Designing a nanobody against a GYD family protein

The target is a GYD family protein from a Rhodospirillaceae bacterium, possibly a single domain of it. The binder is a 121-residue nanobody, numbered sequentially rather than by an antibody scheme.

Target sequence: MATFIMLMNLTDEGIKGIKDAAARRAEAEKILGQLGGEIKASYMTMGSFDRVIVVDFPDGNGMAKFAIALGSRGFARSTTLRAFDTDEAAAIIAGAP

Starting nanobody: QVQLQESGGGVVGPGGSLRLACAFSGRISSNYIVAWFRQTPGEERDFVAAIIWSGGRTSYGDFVEGRFTITRDNAKNTVNLQMNFLKPEDTADYYCAAILPFGLSGDYDYWGQGTQVTVSS

Folding the sequences together gives this model.
């Protein structure tokens, strides 16, 4: 499993259509399950983003498909970071040419 | 387990003002946004205004045209809708809701019972 951090904002259209949130949650959950994703943590944040999620996927392709699917609906915008814990990061640094 | 109760509705003349309040009987997770909607008989609920707990970001329906202001009072656990320059078209039942925009299918949105606003004559 690879760890990602999604930094998310609701769009104005997402907010104005928020009465449909239950249907949007159900669809997002279906897509997440199809892609093998697992939410590890979720935070409201102060600052430039509405929400930060820590999510695991089998690989980056699943994460990319999830981000595209959410973004194409116009409900939210996201920025995605690939995250490495301390041991993963140390191994990567040690292996860099 | 969160209950929402609207208050402040009533009858007012055109051009008048009302202040609606949404009081919460429990604590709302930081994951929720709070929104106001309105509904006339036989119509779907219209989006009026929302306030996002993160950073206090607000949004308004186009028909609001700068006449309404949504605010929150975290200490009093309320979200308020100041409505100015009311028109007969604003006559409706007004509902507050706590809505979870980023969640799973098992998560709940919470809705109040509504408060009637009537702009007569």
């Amino acid at each position: 499993m690879a760890t990602f951090i999604m930094l998310m904002n609701l769009t104005d259209e997402g907010i104005k259509g928020i009465k449909d949130a239950a249907a949007r949650r159900a669809e997002a959950e279906k897509i997440l399950g199809q892609l093998g994703g697992e939410i590890k943590a979720s935070y409201m944040t102060m600052g430039s983003f509405d929400r930060v999620i820590v999510v695991d996927f089998p690989d980056g392709n699943g994460m990319a498909k999830f981000a595209i699917a959410l973004g194409s609906r116009g409900f939210a915008r996201s920025t995605t970071l690939r995250a490495f814990d301390t041991d993963e990061a140390a191994a990567i640094i040690a292996g860099a040419p | 387990q969160v209950q929402l109760q609207e208050s402040g509705g009533g009858v007012v003349g055109p051009g008048g003002s009302l202040r609606l309040a949404c009081a919460f009987s429990g604590r709302i997770s930081s994951n929720y946004i709070v929104a106001w909607f309105r509904q006339t008989p036989g119509e779907e609920r219209d989006f009026v205004a929302a306030i996002i707990w993160s950073g206090g970001r607000t949004s308004y329906g186009d028909f609001v045209e700068g006449r309404f202001t949504i605010t929150r009072d975290n200490a009093k656990n309320t979200v308020n809708l100041q409505m100015n320059f009311l028109k007969p078209e604003d006559t409706a039942d007004y509902y507050c809701a706590a809505i979870l925009p980023f969640g799973l299918s098992g998560d709940y949105d919470y809705w109040g019972q509504g408060t009637q606003v009537t702009v007569s004559s």

The site spans helices, strands and loops of the target, mixing hydrophobic residues (M8, L10, I15, I18, I39, M44) with charged ones (D12, K16, K19, R25, E29, D50, R51). Every structure and every change in binding described here comes from computer prediction, with nothing measured at the bench. Each round makes one or two replacements in the nanobody and is compared with the parent, the best design so far.

Round 1. D107 in CDR3 makes a backbone hydrogen bond with target R25. What does D107W do? Result: It is expected to hurt badly, and the complex can no longer be modelled reliably. A backbone bond need not depend on the side chain, so tryptophan may be disturbing the loop's shape or removing useful charge near the arginine.

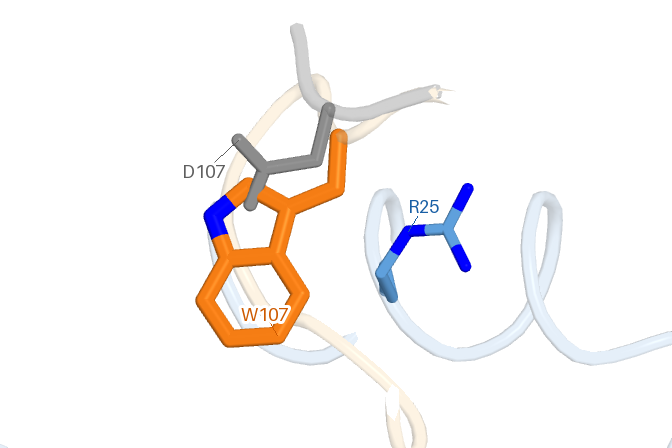
D107W near target R25, overlaid on the parent's pose, with the old side chain gray, the new one orange and target residues blue. Here and below, any dashes link polar atoms that lie close in one sampled model; the description keeps to bonds found in a majority of the models.

Round 2. Nearby, D109 forms a salt bridge with the same target R25. How does D109V fare? Result: This too is expected to hurt greatly, with no dependable pose. Valine cannot pair with arginine, so the lost salt bridge is the likely cause.

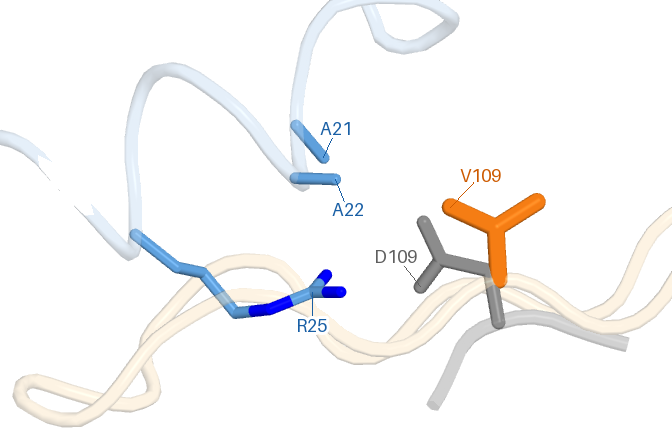
D109V overlaid on the parent's pose, beside target A21, A22 and R25.

Round 3. S54 in CDR2 grazes target T45, while S105 in CDR3 hydrogen-bonds to target E29. What follows from S54F with S105K? Result: Binding is expected to stay about the same, and the parent is kept. F54 rests against target M46, but K105 hardly reaches E29. A gain may be cancelling a loss, or neither may matter much.

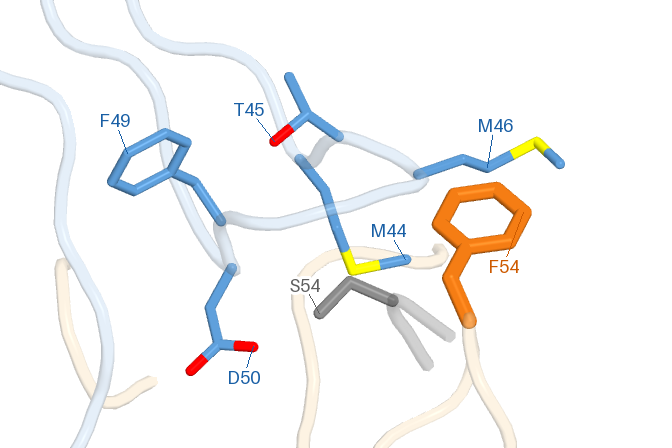
S54F with target M44, T45, M46, F49 and D50.

Round 4. I33 in CDR1 lies against target I18. R57 in CDR2 bridges to target D12 and D50, hydrogen-bonds to the L10 backbone and leans on I15. What about I33L with R57S? Result: The pair is expected to hurt, and the binder's placement becomes uncertain. Serine lacks arginine's reach and charge, making it the likelier culprit, though leucine may contribute.

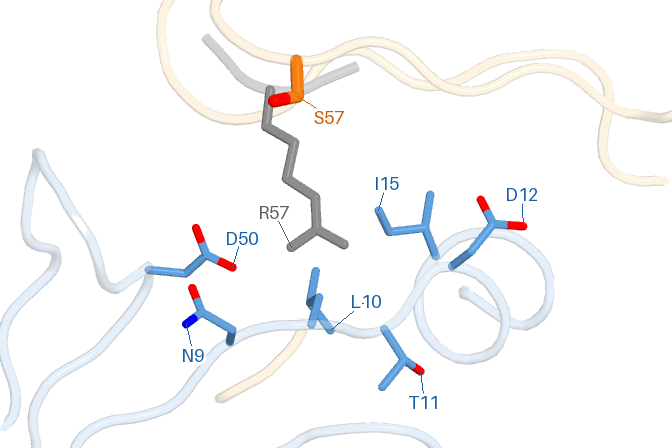
R57S among target N9, L10, T11, D12, I15 and D50.

Round 5. N31 in CDR1 brushes target M44 and R51, and P101 in CDR3 sits on target L10. Where do N31G and P101S lead? Result: They are expected to hurt, leaving no trustworthy pose. Both may loosen their loops, and serine offers L10 less hydrophobic surface.

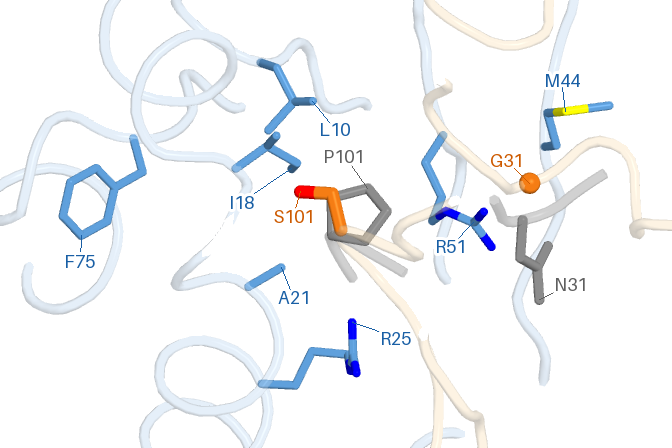
P101S and N31G, with target residues including L10, M44 and R51.

Round 6. I99 in CDR3 contacts target I18, and D109 pairs with target R25. What happens with I99T and D109E? Result: Again the change is expected to hurt, and the model cannot settle on a complex. Threonine puts a hydroxyl into a hydrophobic contact, while glutamate keeps the charge but extends it farther. Either could be responsible.

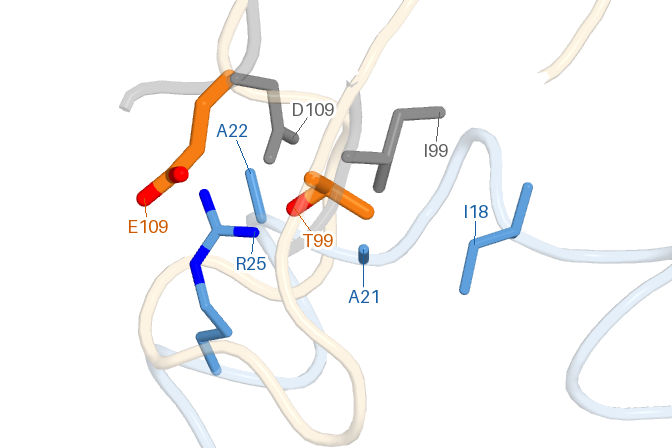
I99T and D109E overlaid on the parent's pose, with target I18, A21, A22 and R25.

Round 7. In CDR2, I52 packs against target I15 and S54 grazes target T45. What do I52L and S54W bring? Result: Together they are expected to help, and this becomes the parent. L52 only skims target I15 and D50, but W54 lies against M44 and D50. The broad indole ring probably covers surface that serine left open, although the two effects are not separated.

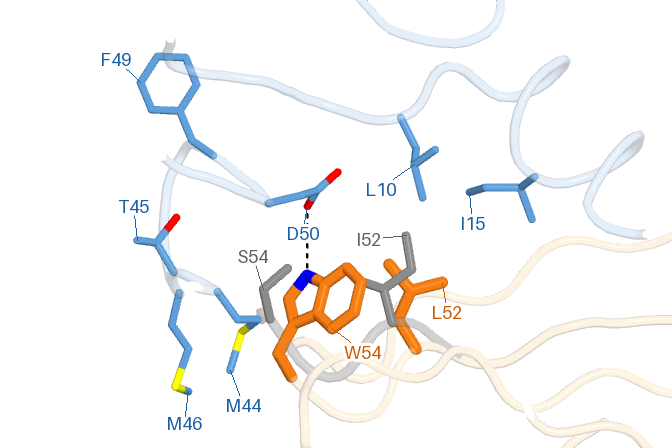
S54W and I52L, with target residues including I15, M44 and D50.

Round 8. L52 lightly touches target I15 and D50, and L104 in CDR3 lightly touches target R25 and I39. How do L52R and L104N compare? Result: They are expected to hurt severely, with no credible pose. Both place polar groups beside target isoleucines, which may outweigh any attraction between R52 and D50.

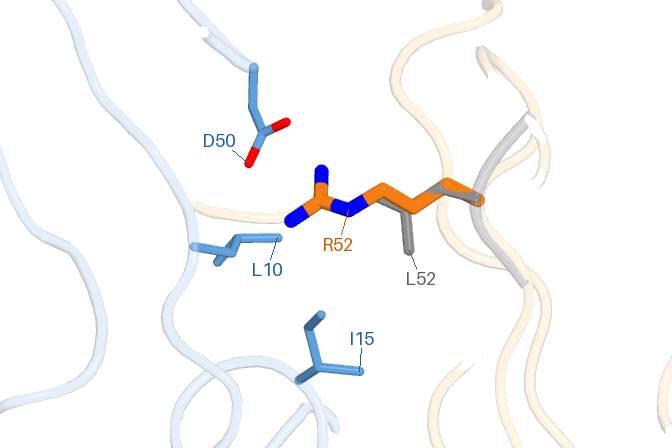
L52R overlaid on the parent's pose, near target L10, I15 and D50.

Round 9. W53 in CDR2 has no consistent target contact, and L104 still just reaches target R25 and I39. What comes of W53L with L104F? Result: This pair is expected to help and is carried forward. F104 packs against target E29 and I39 and makes a backbone hydrogen bond with R25, while L53 stays uninvolved. Elsewhere, W54 gains target L10 and R57 loses its bridge to target D50. The larger ring at 104 plausibly fills space better, but an indirect effect of L53 remains possible.

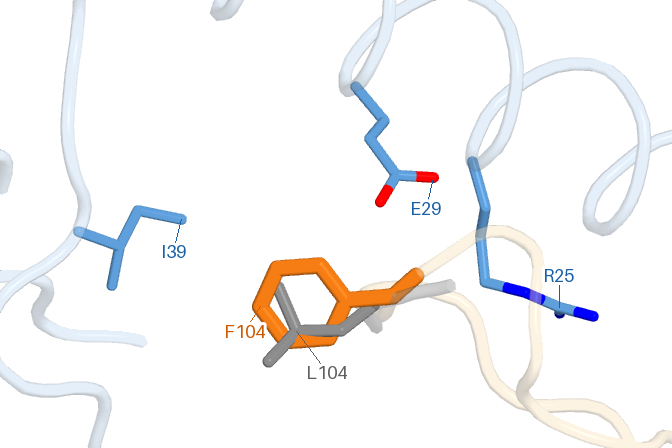
L104F with target R25, E29 and I39.

Round 10. W54 now covers target L10, M44 and D50 and hydrogen-bonds to D50, while I99 meets target I18. What is the effect of W54K with I99Y? Result: It is expected to hurt heavily, and no reliable complex emerges. Lysine could pair with D50 but lacks the ring's flat surface, and tyrosine may crowd I18.

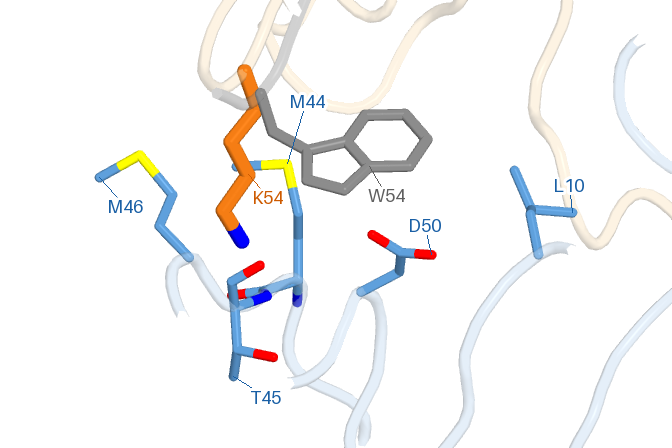
W54K overlaid on the parent's pose, with target L10, M44, T45, M46 and D50.

Round 11. A50 in CDR2 grazes target I15, and F102 in CDR3 nestles against target M8, L10 and R51. What do A50T and F102Y change? Result: They are expected to hurt a great deal. T50 packs on I15, and Y102 adds contact with target D50 and a hydrogen bond to the L10 backbone. Yet binder L52, R57 and S59 all lose their packing on I15. The added bulk may shift CDR2, so new contacts can come at a greater cost.

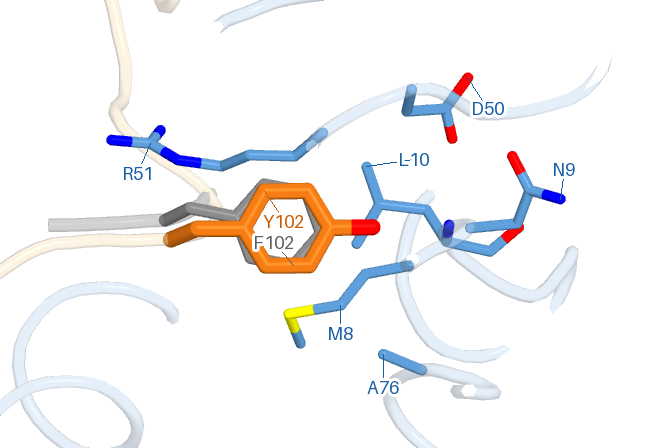
F102Y with target M8, N9, L10, D50, R51 and A76.

Round 12. N31 now rests on target M44, and A50 remains at the edge of target I15. What about N31R with A50P? Result: The combination is expected to hurt sharply, and the pose becomes doubtful. Arginine may repel target R51, and proline may distort the binder's strand at the start of CDR2.

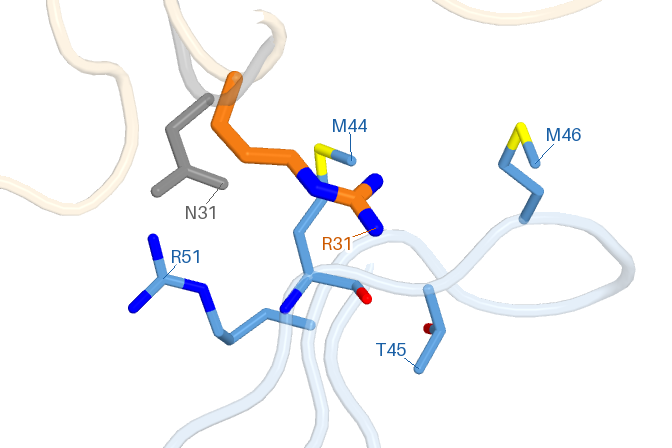
N31R overlaid on the parent's pose, with target M44, T45, M46 and R51.

Round 13. R57 hydrogen-bonds to the target L10 backbone and packs on I15, while L100 in CDR3 makes a backbone hydrogen bond with target R25. How do R57S and L100D fare? Result: They are expected to hurt badly, with no convincing placement. Serine again gives up arginine's reach, and aspartate may unsettle CDR3 despite the positive charge nearby.

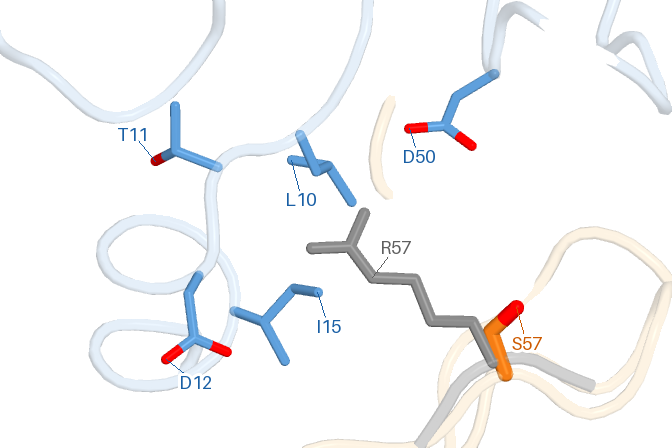
R57S overlaid on the parent's pose, with target L10, T11, D12, I15 and D50.

Round 14. N31 rests on target M44. What does N31D do alone? Result: It is expected to help, and the variant becomes the parent. D31 keeps the M44 contact and adds a salt bridge with target R51. Because the shape barely changes, the new charge is the likely reason.

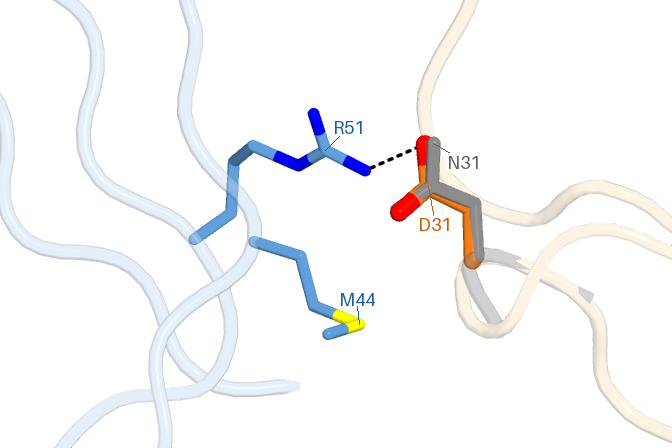
N31D with target M44 and R51.

Round 15. I28 in CDR1 makes no lasting contact with the target. Does I28L matter? Result: It is expected to make little difference, so the parent stands. Leucine also stays clear of the target, which probably explains the indifference.

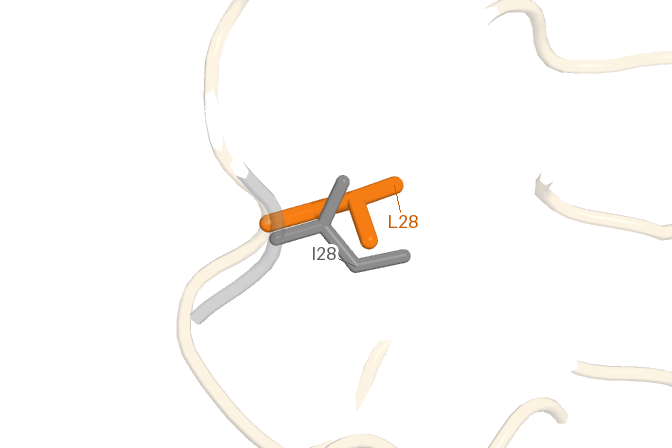
I28L, with no target residue close enough to draw.

Round 16. L52 now packs on target I15, and D109 bridges to target R25. What follows from L52M with D109E? Result: These are expected to hurt. M52 keeps I15, but E109 loses R25 and merely brushes target K19 and A22. Binder S59 gains a hydrogen bond to target D12, while R57 loses its D12 bridge and S105 a hydrogen bond to target E29. As round 6 hinted, the acid's length at 109 may matter along with its charge.

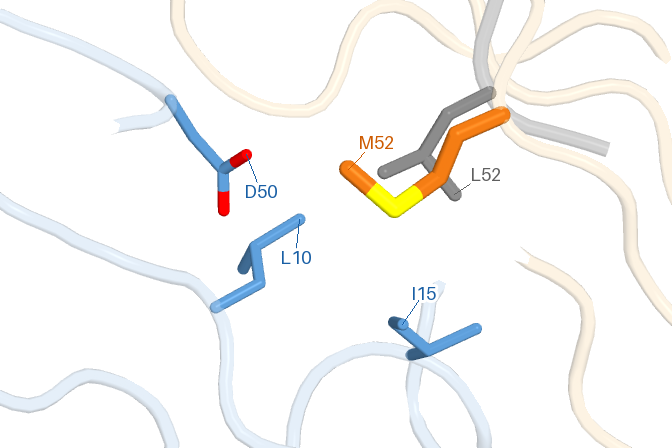
L52M with target L10, I15 and D50.

Round 17. D31 touches target M44 and pairs with R51, and L52 sits on target I15. Where do D31Q and L52W lead? Result: Both together are expected to hurt. Q31 keeps M44 but offers R51 only a neutral hydrogen bond. W52 stays on I15 as its neighbours rearrange: I33 moves from target I18 to I15, F37 gains I18, and A50 gains I15. W54 loses target L10 and its hydrogen bond to D50. Lost charge and crowding are both plausible causes.

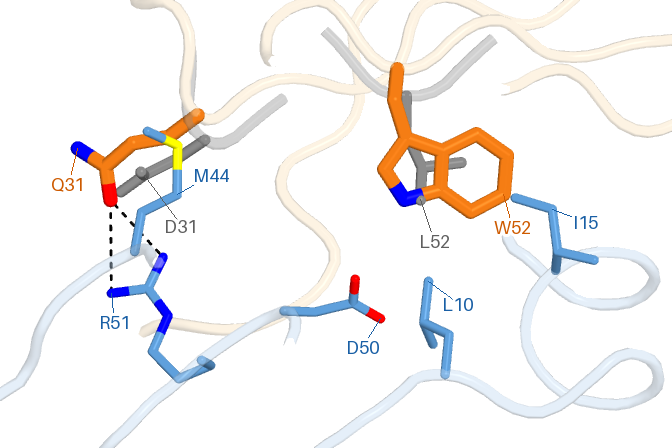
D31Q and L52W with target L10, I15, M44, D50 and R51.

Round 18. R57 engages the target L10 backbone, bridges to D12 and leans on I15, while Y108 in CDR3 grazes target R25. What do R57Y and Y108F do? Result: They are expected to hurt. Y57 keeps I15 and hydrogen-bonds to D12, but the salt bridge and backbone bond are gone, and F108 has no stable target contact. F102 gains target F75 and A76, while S59 loses I15. Tyrosine apparently replaces only part of what arginine does, though F108 may share the blame.

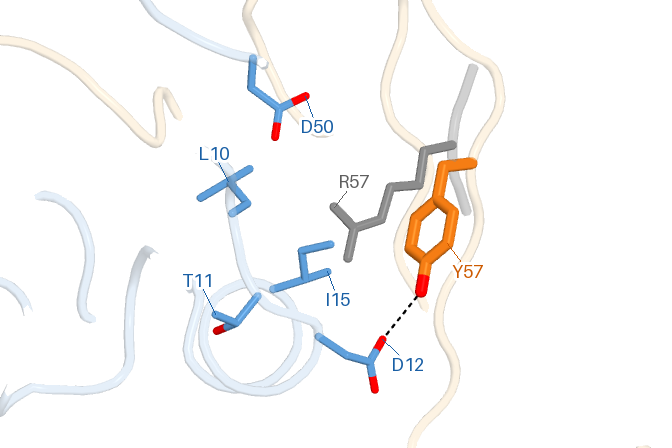
R57Y with target L10, T11, D12, I15 and D50.

The best design overall comes from round 14 and carries N31D, I52L, W53L, S54W and L104F. Its interface is modelled with confidence, and it is predicted to bind far better than the starting nanobody.

Final nanobody: QVQLQESGGGVVGPGGSLRLACAFSGRISSDYIVAWFRQTPGEERDFVAAILLWGGRTSYGDFVEGRFTITRDNAKNTVNLQMNFLKPEDTADYYCAAILPFGFSGDYDYWGQGTQVTVSS

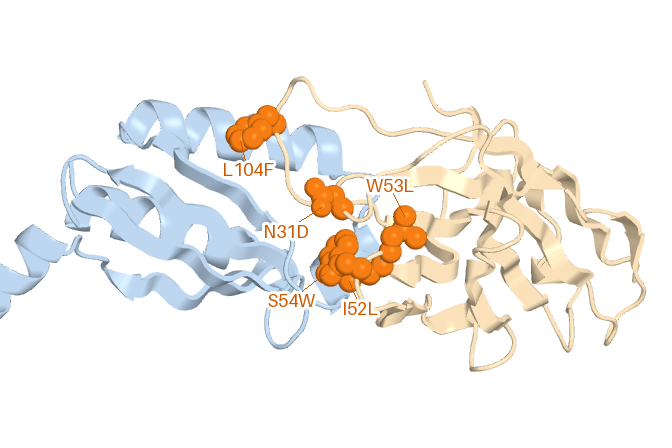
The final complex, with the target pale blue, the binder pale orange and side chains that differ from the start as orange spheres.

So what does this target want? The predictions favor aromatic rings on its hydrophobic surfaces: binder W54 over target L10 and M44, F102 against M8 and L10, and F104 against I39. They favor moderate aliphatic residues around target I15 and I18 (binder I33, L52 and I99), with a small A50 and with P101 on target L10.

They also favor matched charges: binder D31 for target R51, D109 for R25 and R57 for D12, with D107 retained near R25. Framework E44 and D62 pair with target K19 and K16, and F37 and F47 add packing, though none of these was varied.

The changes to avoid appear to be removing or lengthening those acids, replacing R57, crowding I15 and putting polar groups into hydrophobic contacts. The evidence is clearest at binder positions 31, 107 and 109, where single replacements shifted the prediction; the other preferences rest on paired changes and modelled contacts.